# Nanobody design against an HPr domain-containing protein

The target is an HPr domain-containing protein from Planctomycetota.

Target sequence: MEQRQLDMSQETLSRKVVVGMRQGLHARPADLLAREARKWQSRIELIAESQRVNGKSILEVLTLAAEAGTRLVIEATGPDAQEALEAIGHLFERNFNEYENDNKQVF

Starting nanobody, numbered sequentially from 1: EVQLVESGGGLVQPGGSLRLSCAASGRTSGIILMGWFRQAPGQEREFVALINSSGSYTDYSDSAKGRFTISRDNAKNTVYLQMNSLKPEDTGVYFCAALLRGGRPQEYWGQGTQVTVSS

Every structure and every effect on binding described here is computed by a prediction model; none has been measured in a laboratory.

## Step 1: L50K

Binder residue Leu50 sits in CDR2, where its side chain rests against the target's Leu62. The change puts a lysine there. The modelled interaction gets much weaker, and the starting design remains the parent. The model no longer finds a placement it trusts, so there are no new contacts to read. A likely reason is that lysine brings a positive charge to a spot where leucine met another greasy side chain.

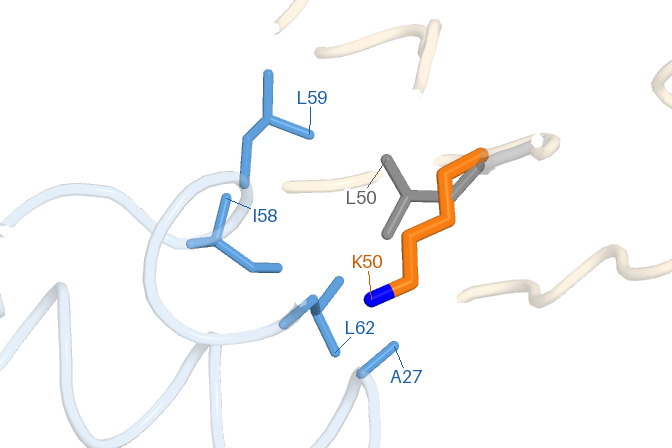
Close-up of L50K laid onto the earlier design's pose, with the old side chain in gray, the new one in orange and target residues Ala27, Ile58, Leu59 and Leu62 in blue. Here and below, any dashes link polar atoms that lie close in one sampled model; only those that persist from model to model count as bonds in the text.

## Step 2: E107V

Glu107, in the binder's CDR3, hydrogen-bonds to the target's Ser57 and lies along its Leu59. It also sits near the target's Glu60, which carries the same negative charge. The change to valine removes both the charge and the polar group. The result is a much weaker modelled interaction, again without a dependable pose, and the parent stays. Valine's side chain cannot hydrogen-bond to Ser57, which probably costs more than relief from Glu60 returns.

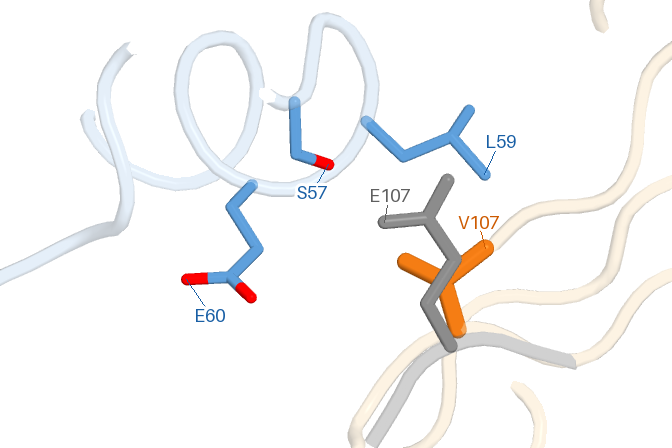
Close-up of E107V laid onto the earlier design's pose, with target residues Ser57, Leu59 and Glu60.

## Step 3: I32V, L33E and L99I

Three binder positions change together. In CDR1, Ile32 only grazes the target's Thr63, while Leu33 rests on its Leu59. In CDR3, Leu99 covers the target's Leu59 and Glu60. With valine, glutamate and isoleucine in their places, the modelled interaction gets weaker, and the parent is kept. Val32 has no lasting contact, Glu33 moves over to Thr63, and Ile99 holds Leu59 and Glu60 while adding Thr63. The loss of Leu33's greasy contact with Leu59 may contribute, but the three changes are not separated.

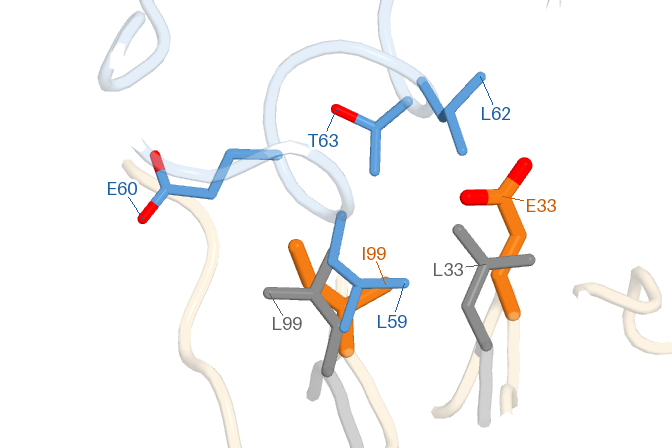
Close-up of L33E and L99I, with target residues Leu59, Glu60, Leu62 and Thr63.

## Step 4: L99N

This step returns to binder residue Leu99, which lies against the target's Leu59 and Glu60, and makes it asparagine. The modelled interaction gets weaker, so the parent does not change. Asn99 still reaches Leu59 and now meets Thr63, but it leaves Glu60. The binder's Pro105 loses Glu60 too, while its Leu33 gains Thr63. Asparagine is smaller and more polar than leucine, which probably makes it a poorer partner for Leu59.

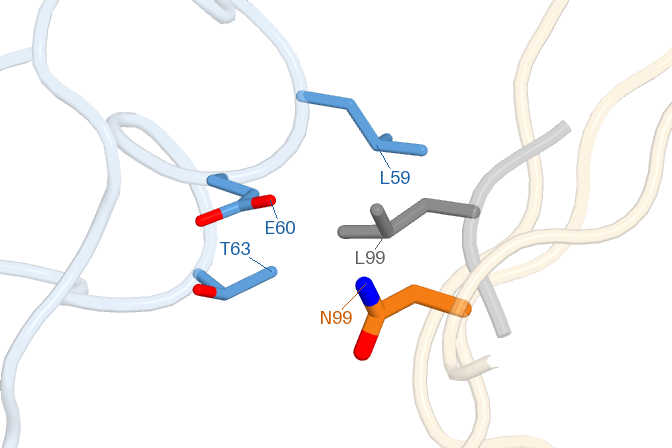
Close-up of L99N, with target residues Leu59, Glu60 and Thr63.

## Step 5: L33T and P105L

Binder residue Leu33 in CDR1 rests on the target's Leu59, and Pro105 in CDR3 rests on its Glu60. They become threonine and leucine. The modelled interaction gets much stronger, and this double variant becomes the parent. Thr33 keeps Leu59 and adds a hydrogen bond to Thr63; Leu105 stays against Glu60. The new hydrogen bond is a plausible contributor, but the step cannot say how much each change matters.

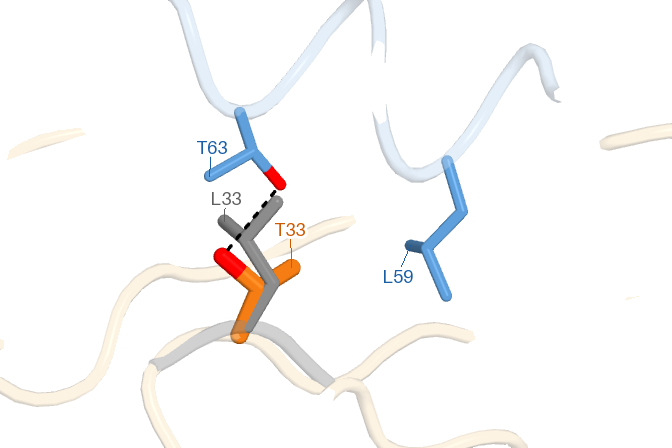
Close-up of L33T, the old binder laid onto the new pose, with target residues Leu59 and Thr63.

## Step 6: D59S, L105N and E107D

Asp59, in the binder's CDR2, hydrogen-bonds to the backbone of the target's Ala27 and lies against that residue. Leu105 covers the target's Glu60, and Glu107 bonds to Ser57 beside Leu59. The changes are to serine, asparagine and aspartate. Together they make the modelled interaction much weaker, and the parent carries on unchanged. No reliable pose emerges. All three side chains are shorter or more polar than those they replace, but this step alone cannot assign the loss.

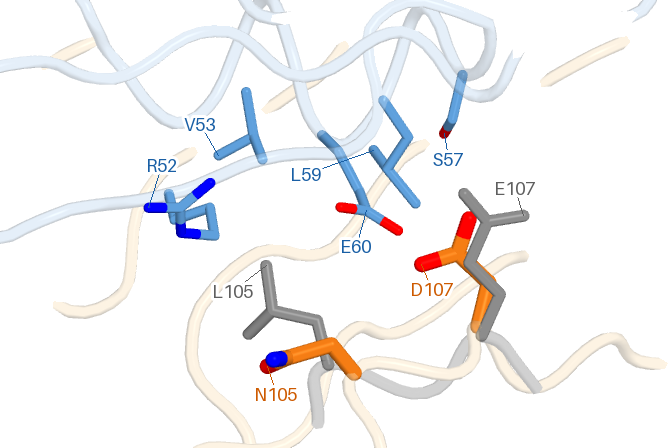
Close-up of L105N and E107D laid onto the earlier design's pose, with target residues Arg52, Val53, Ser57, Leu59 and Glu60.

## Step 7: L50I and E107Y

In the parent, binder residue Leu50 touches the target's Leu59 and Leu62, while Glu107 holds Ser57, lies along Leu59 and sits near the like-charged Glu60. Isoleucine and tyrosine replace them. The modelled interaction gets weaker, and the parent stays. Yet Ile50 keeps both leucines, and Tyr107 keeps the hydrogen bond to Ser57 and the contact with Leu59 while also covering Glu60. The listed contacts do not explain the loss.

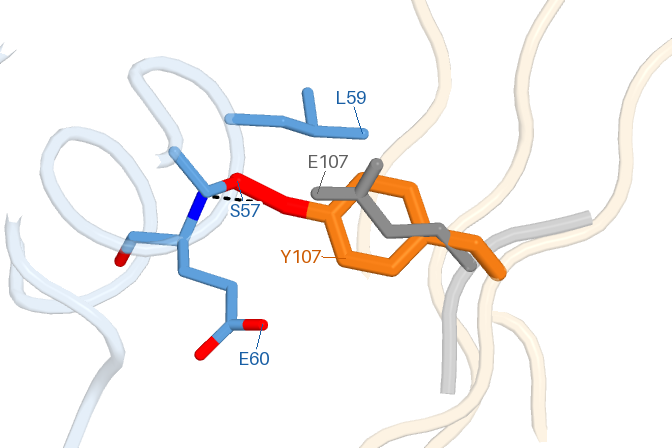
Close-up of E107Y, with target residues Ser57, Leu59 and Glu60.

## Step 8: E107D

Here Glu107 of the binder, with its hydrogen bond to Ser57 and its contact with Leu59, changes alone to aspartate. The negative charge remains, on a shorter side chain. Even so, the modelled interaction gets much weaker, and the parent is retained. Asp107 still bonds to Ser57 and still sits near Glu60, but it no longer lies against Leu59, although the binder's Phe37 now does. The shorter reach is a likely cause. This change alone is also enough to produce a loss like that of step 6.

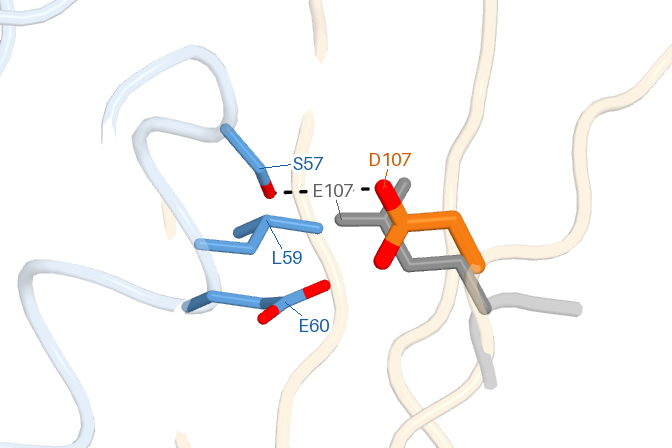
Close-up of E107D, with target residues Ser57, Leu59 and Glu60.

## Step 9: R104N

Arg104 is in the binder's CDR3 but has no lasting contact with the target. The change to asparagine swaps a long, charged side chain for a short, neutral one. The modelled interaction stays about the same, so the parent is not replaced. Asn104 makes no steady contact either, which fits the flat result.

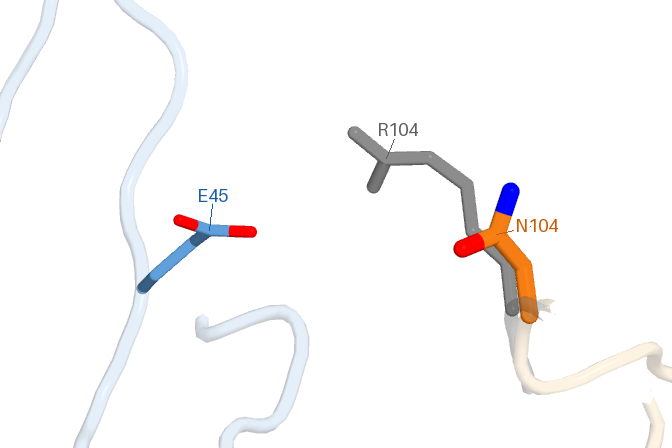
Close-up of R104N, with target residue Glu45.

## Step 10: L99Q

In the current parent, binder residue Leu99 lies against the target's Leu59, Glu60 and Thr63. The change is to glutamine, which is similar in length but polar. The modelled interaction becomes much weaker, with no trustworthy pose, and the parent stands. As with asparagine in step 4, a polar side chain probably suits the contact with Leu59 poorly.

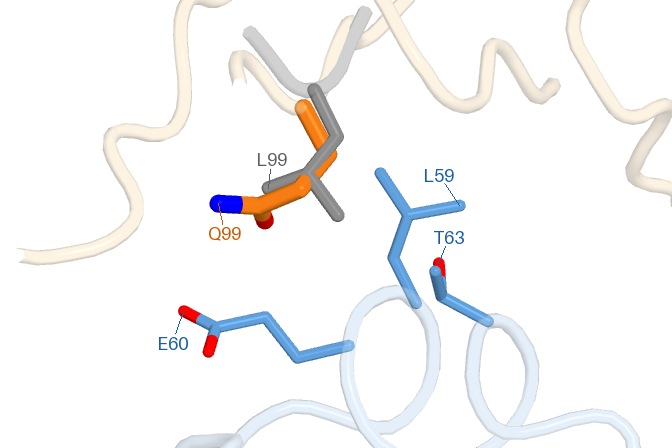
Close-up of L99Q, with target residues Leu59, Glu60 and Thr63.

## Step 11: A97E

Ala97, in the binder's CDR3, just brushes the target's Leu59. The change gives it glutamate's longer, charged side chain. The modelled interaction is essentially unchanged, and the parent remains in place. Glu97 now rests on Leu59, as does the binder's Phe37, but Glu107 gives up its own contact there, and the binder's Arg104 comes near the target's like-charged Arg52. These gains and losses may roughly cancel.

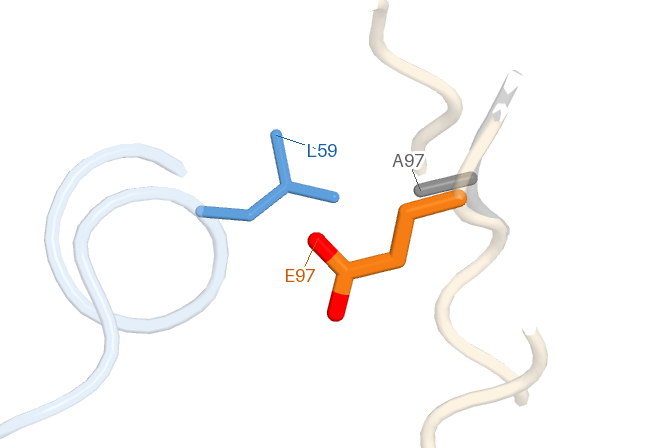
Close-up of A97E, with target residue Leu59.

## Step 12: D59S, A97S and L99D

Three binder residues change: Asp59, bonded to the backbone of the target's Ala27; Ala97, at the edge of Leu59; and Leu99, set against Leu59, Glu60 and Thr63. They become serine, serine and aspartate. The modelled interaction gets much weaker, the pose is unreliable, and the parent is kept. Asp99 would put a negative charge close to Glu60, a probable handicap, though the step does not isolate it.

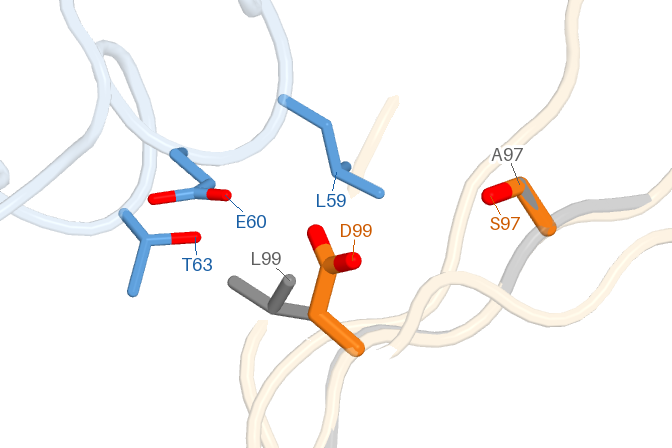
Close-up of A97S and L99D laid onto the earlier design's pose, with target residues Leu59, Glu60 and Thr63.

## Step 13: L105F

Leu105 of the binder lies against the target's Glu60. The change offers a larger, aromatic side chain, phenylalanine. The modelled interaction holds at about the same level, so the parent continues. Phe105 keeps Glu60 and adds Thr63, but the extra contact brings no clear predicted gain.

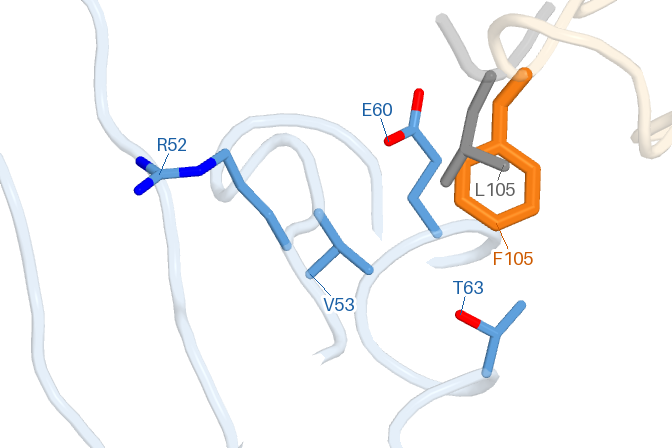
Close-up of L105F, with target residues Arg52, Val53, Glu60 and Thr63.

## Step 14: I32L, T33I and Y57W

In CDR1, binder residue Ile32 skims the target's Thr63, and Thr33 touches Leu59 and hydrogen-bonds to Thr63. In CDR2, Tyr57 makes only light contact with His26 and Leu62. The changes are to leucine, isoleucine and tryptophan. The modelled interaction gets stronger, and the triple variant becomes the parent. Trp57 now rests firmly on Leu62, while Leu32 and Ile33 make only slight contacts and the Thr33 hydrogen bond is gone. The binder's Phe37 gains Leu59, and its Leu50 loosens from Leu62. Tryptophan's large aromatic surface may help, but the changes are untested singly.

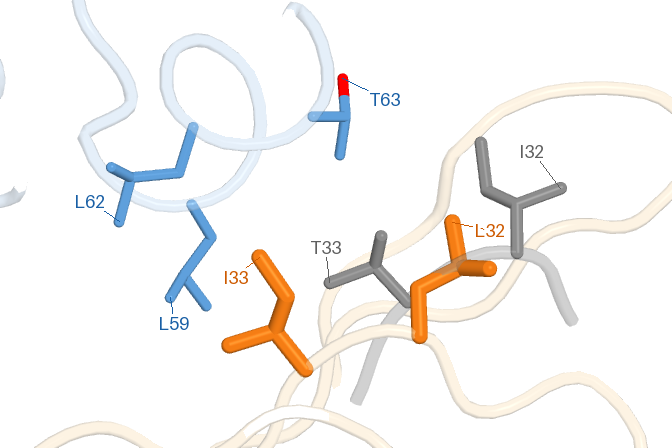
Close-up of I32L and T33I, with target residues Leu59, Leu62 and Thr63.

## Step 15: I33L and E107P

Binder residue Ile33 lightly touches the target's Leu59, Leu62 and Thr63; Glu107 bonds to Ser57 and lies along Leu59, near Glu60. They change to leucine and proline. The modelled interaction gets much weaker, no pose can be relied on, and the parent is unchanged. Proline's side chain cannot replace glutamate's hydrogen bond, which is the likelier problem, though the two changes come together.

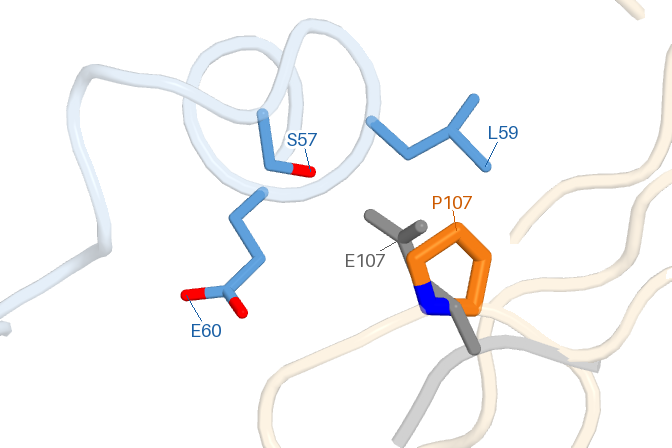
Close-up of E107P laid onto the earlier design's pose, with target residues Ser57, Leu59 and Glu60.

## Step 16: L50F

Leu50 of the binder now has only loose contact with the target's Ala27, Ile58, Leu59 and Leu62. The change, made alone, is to phenylalanine. The modelled interaction gets stronger, and the variant becomes the parent. Phe50 settles against Ala27 and Leu62, and the neighbouring Trp57 picks up Ala65. In exchange, the binder's Phe47 leaves Asp31, and Glu107 leaves Leu59 and moves away from Glu60. The larger aromatic ring probably fills this greasy patch better than leucine does.

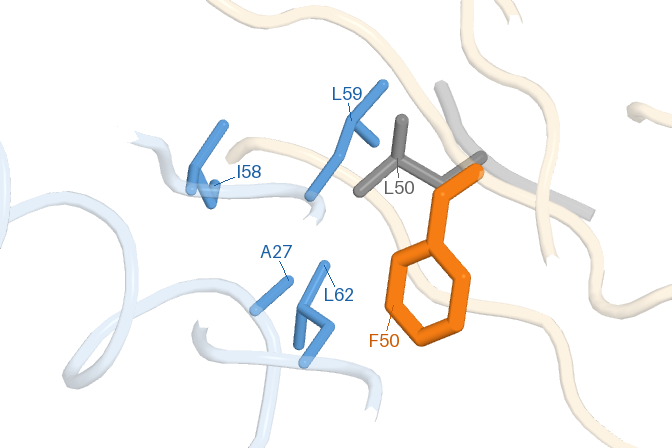
Close-up of L50F, with target residues Ala27, Ile58, Leu59 and Leu62.

## The final design

The last parent is the overall best, with a much stronger modelled interaction than the starting design. It carries I32L, L33I, L50F, Y57W and P105L.

Final nanobody: EVQLVESGGGLVQPGGSLRLSCAASGRTSGILIMGWFRQAPGQEREFVAFINSSGSWTDYSDSAKGRFTISRDNAKNTVYLQMNSLKPEDTGVYFCAALLRGGRLQEYWGQGTQVTVSS

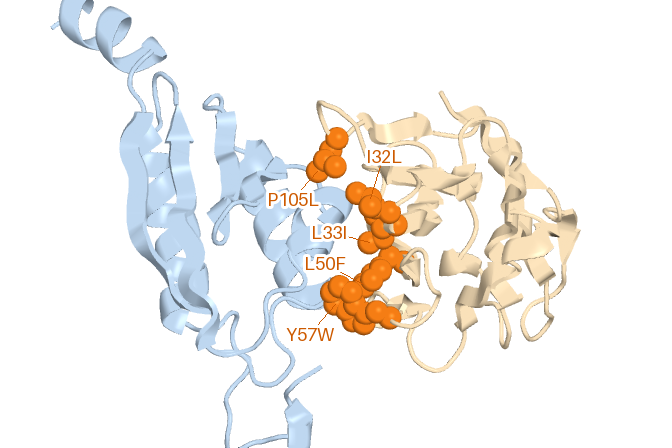
The whole final complex, with the target in pale blue, the binder in pale orange and the side chains that differ from the start as orange spheres.

## What this target wants from a binder

The predictions favor a greasy, partly aromatic surface over the target's Ala27, Ile58, Leu59, Leu62 and Ala65, with a few polar anchors at its edge. At binder position 50, phenylalanine is favored over leucine and lysine is strongly disfavored. Tryptophan at 57 fits the same patch, though its benefit is known only alongside two CDR1 changes.

Position 99 favors leucine: asparagine and glutamine each weaken the modelled interaction on their own, and aspartate appears only in a failed combination. Position 107 favors glutamate, despite the target's Glu60 nearby. Valine and even aspartate are costly alone, while tyrosine and proline appear only in weaker pairs. Both the hydrogen bond to Ser57 and the side chain's length seem to matter.

Position 105 accepts leucine or phenylalanine about equally. Position 33 is less settled, since threonine and isoleucine both occur in improved combinations. Asp59 bonds to His26 and to the backbone of Ala27 in the final model, and Asp62 forms a salt bridge with Arg28. Keeping both is prudent, although Asp59 is changed only within failed combinations and Asp62 never is. Phe37 and Phe47 add framework contacts that are likewise untested. Positions 97 and 104 tolerate the single changes tried, so they offer little predicted gain. What to avoid, above all, is polarity or charge at 50 and 99, and the loss of glutamate at 107.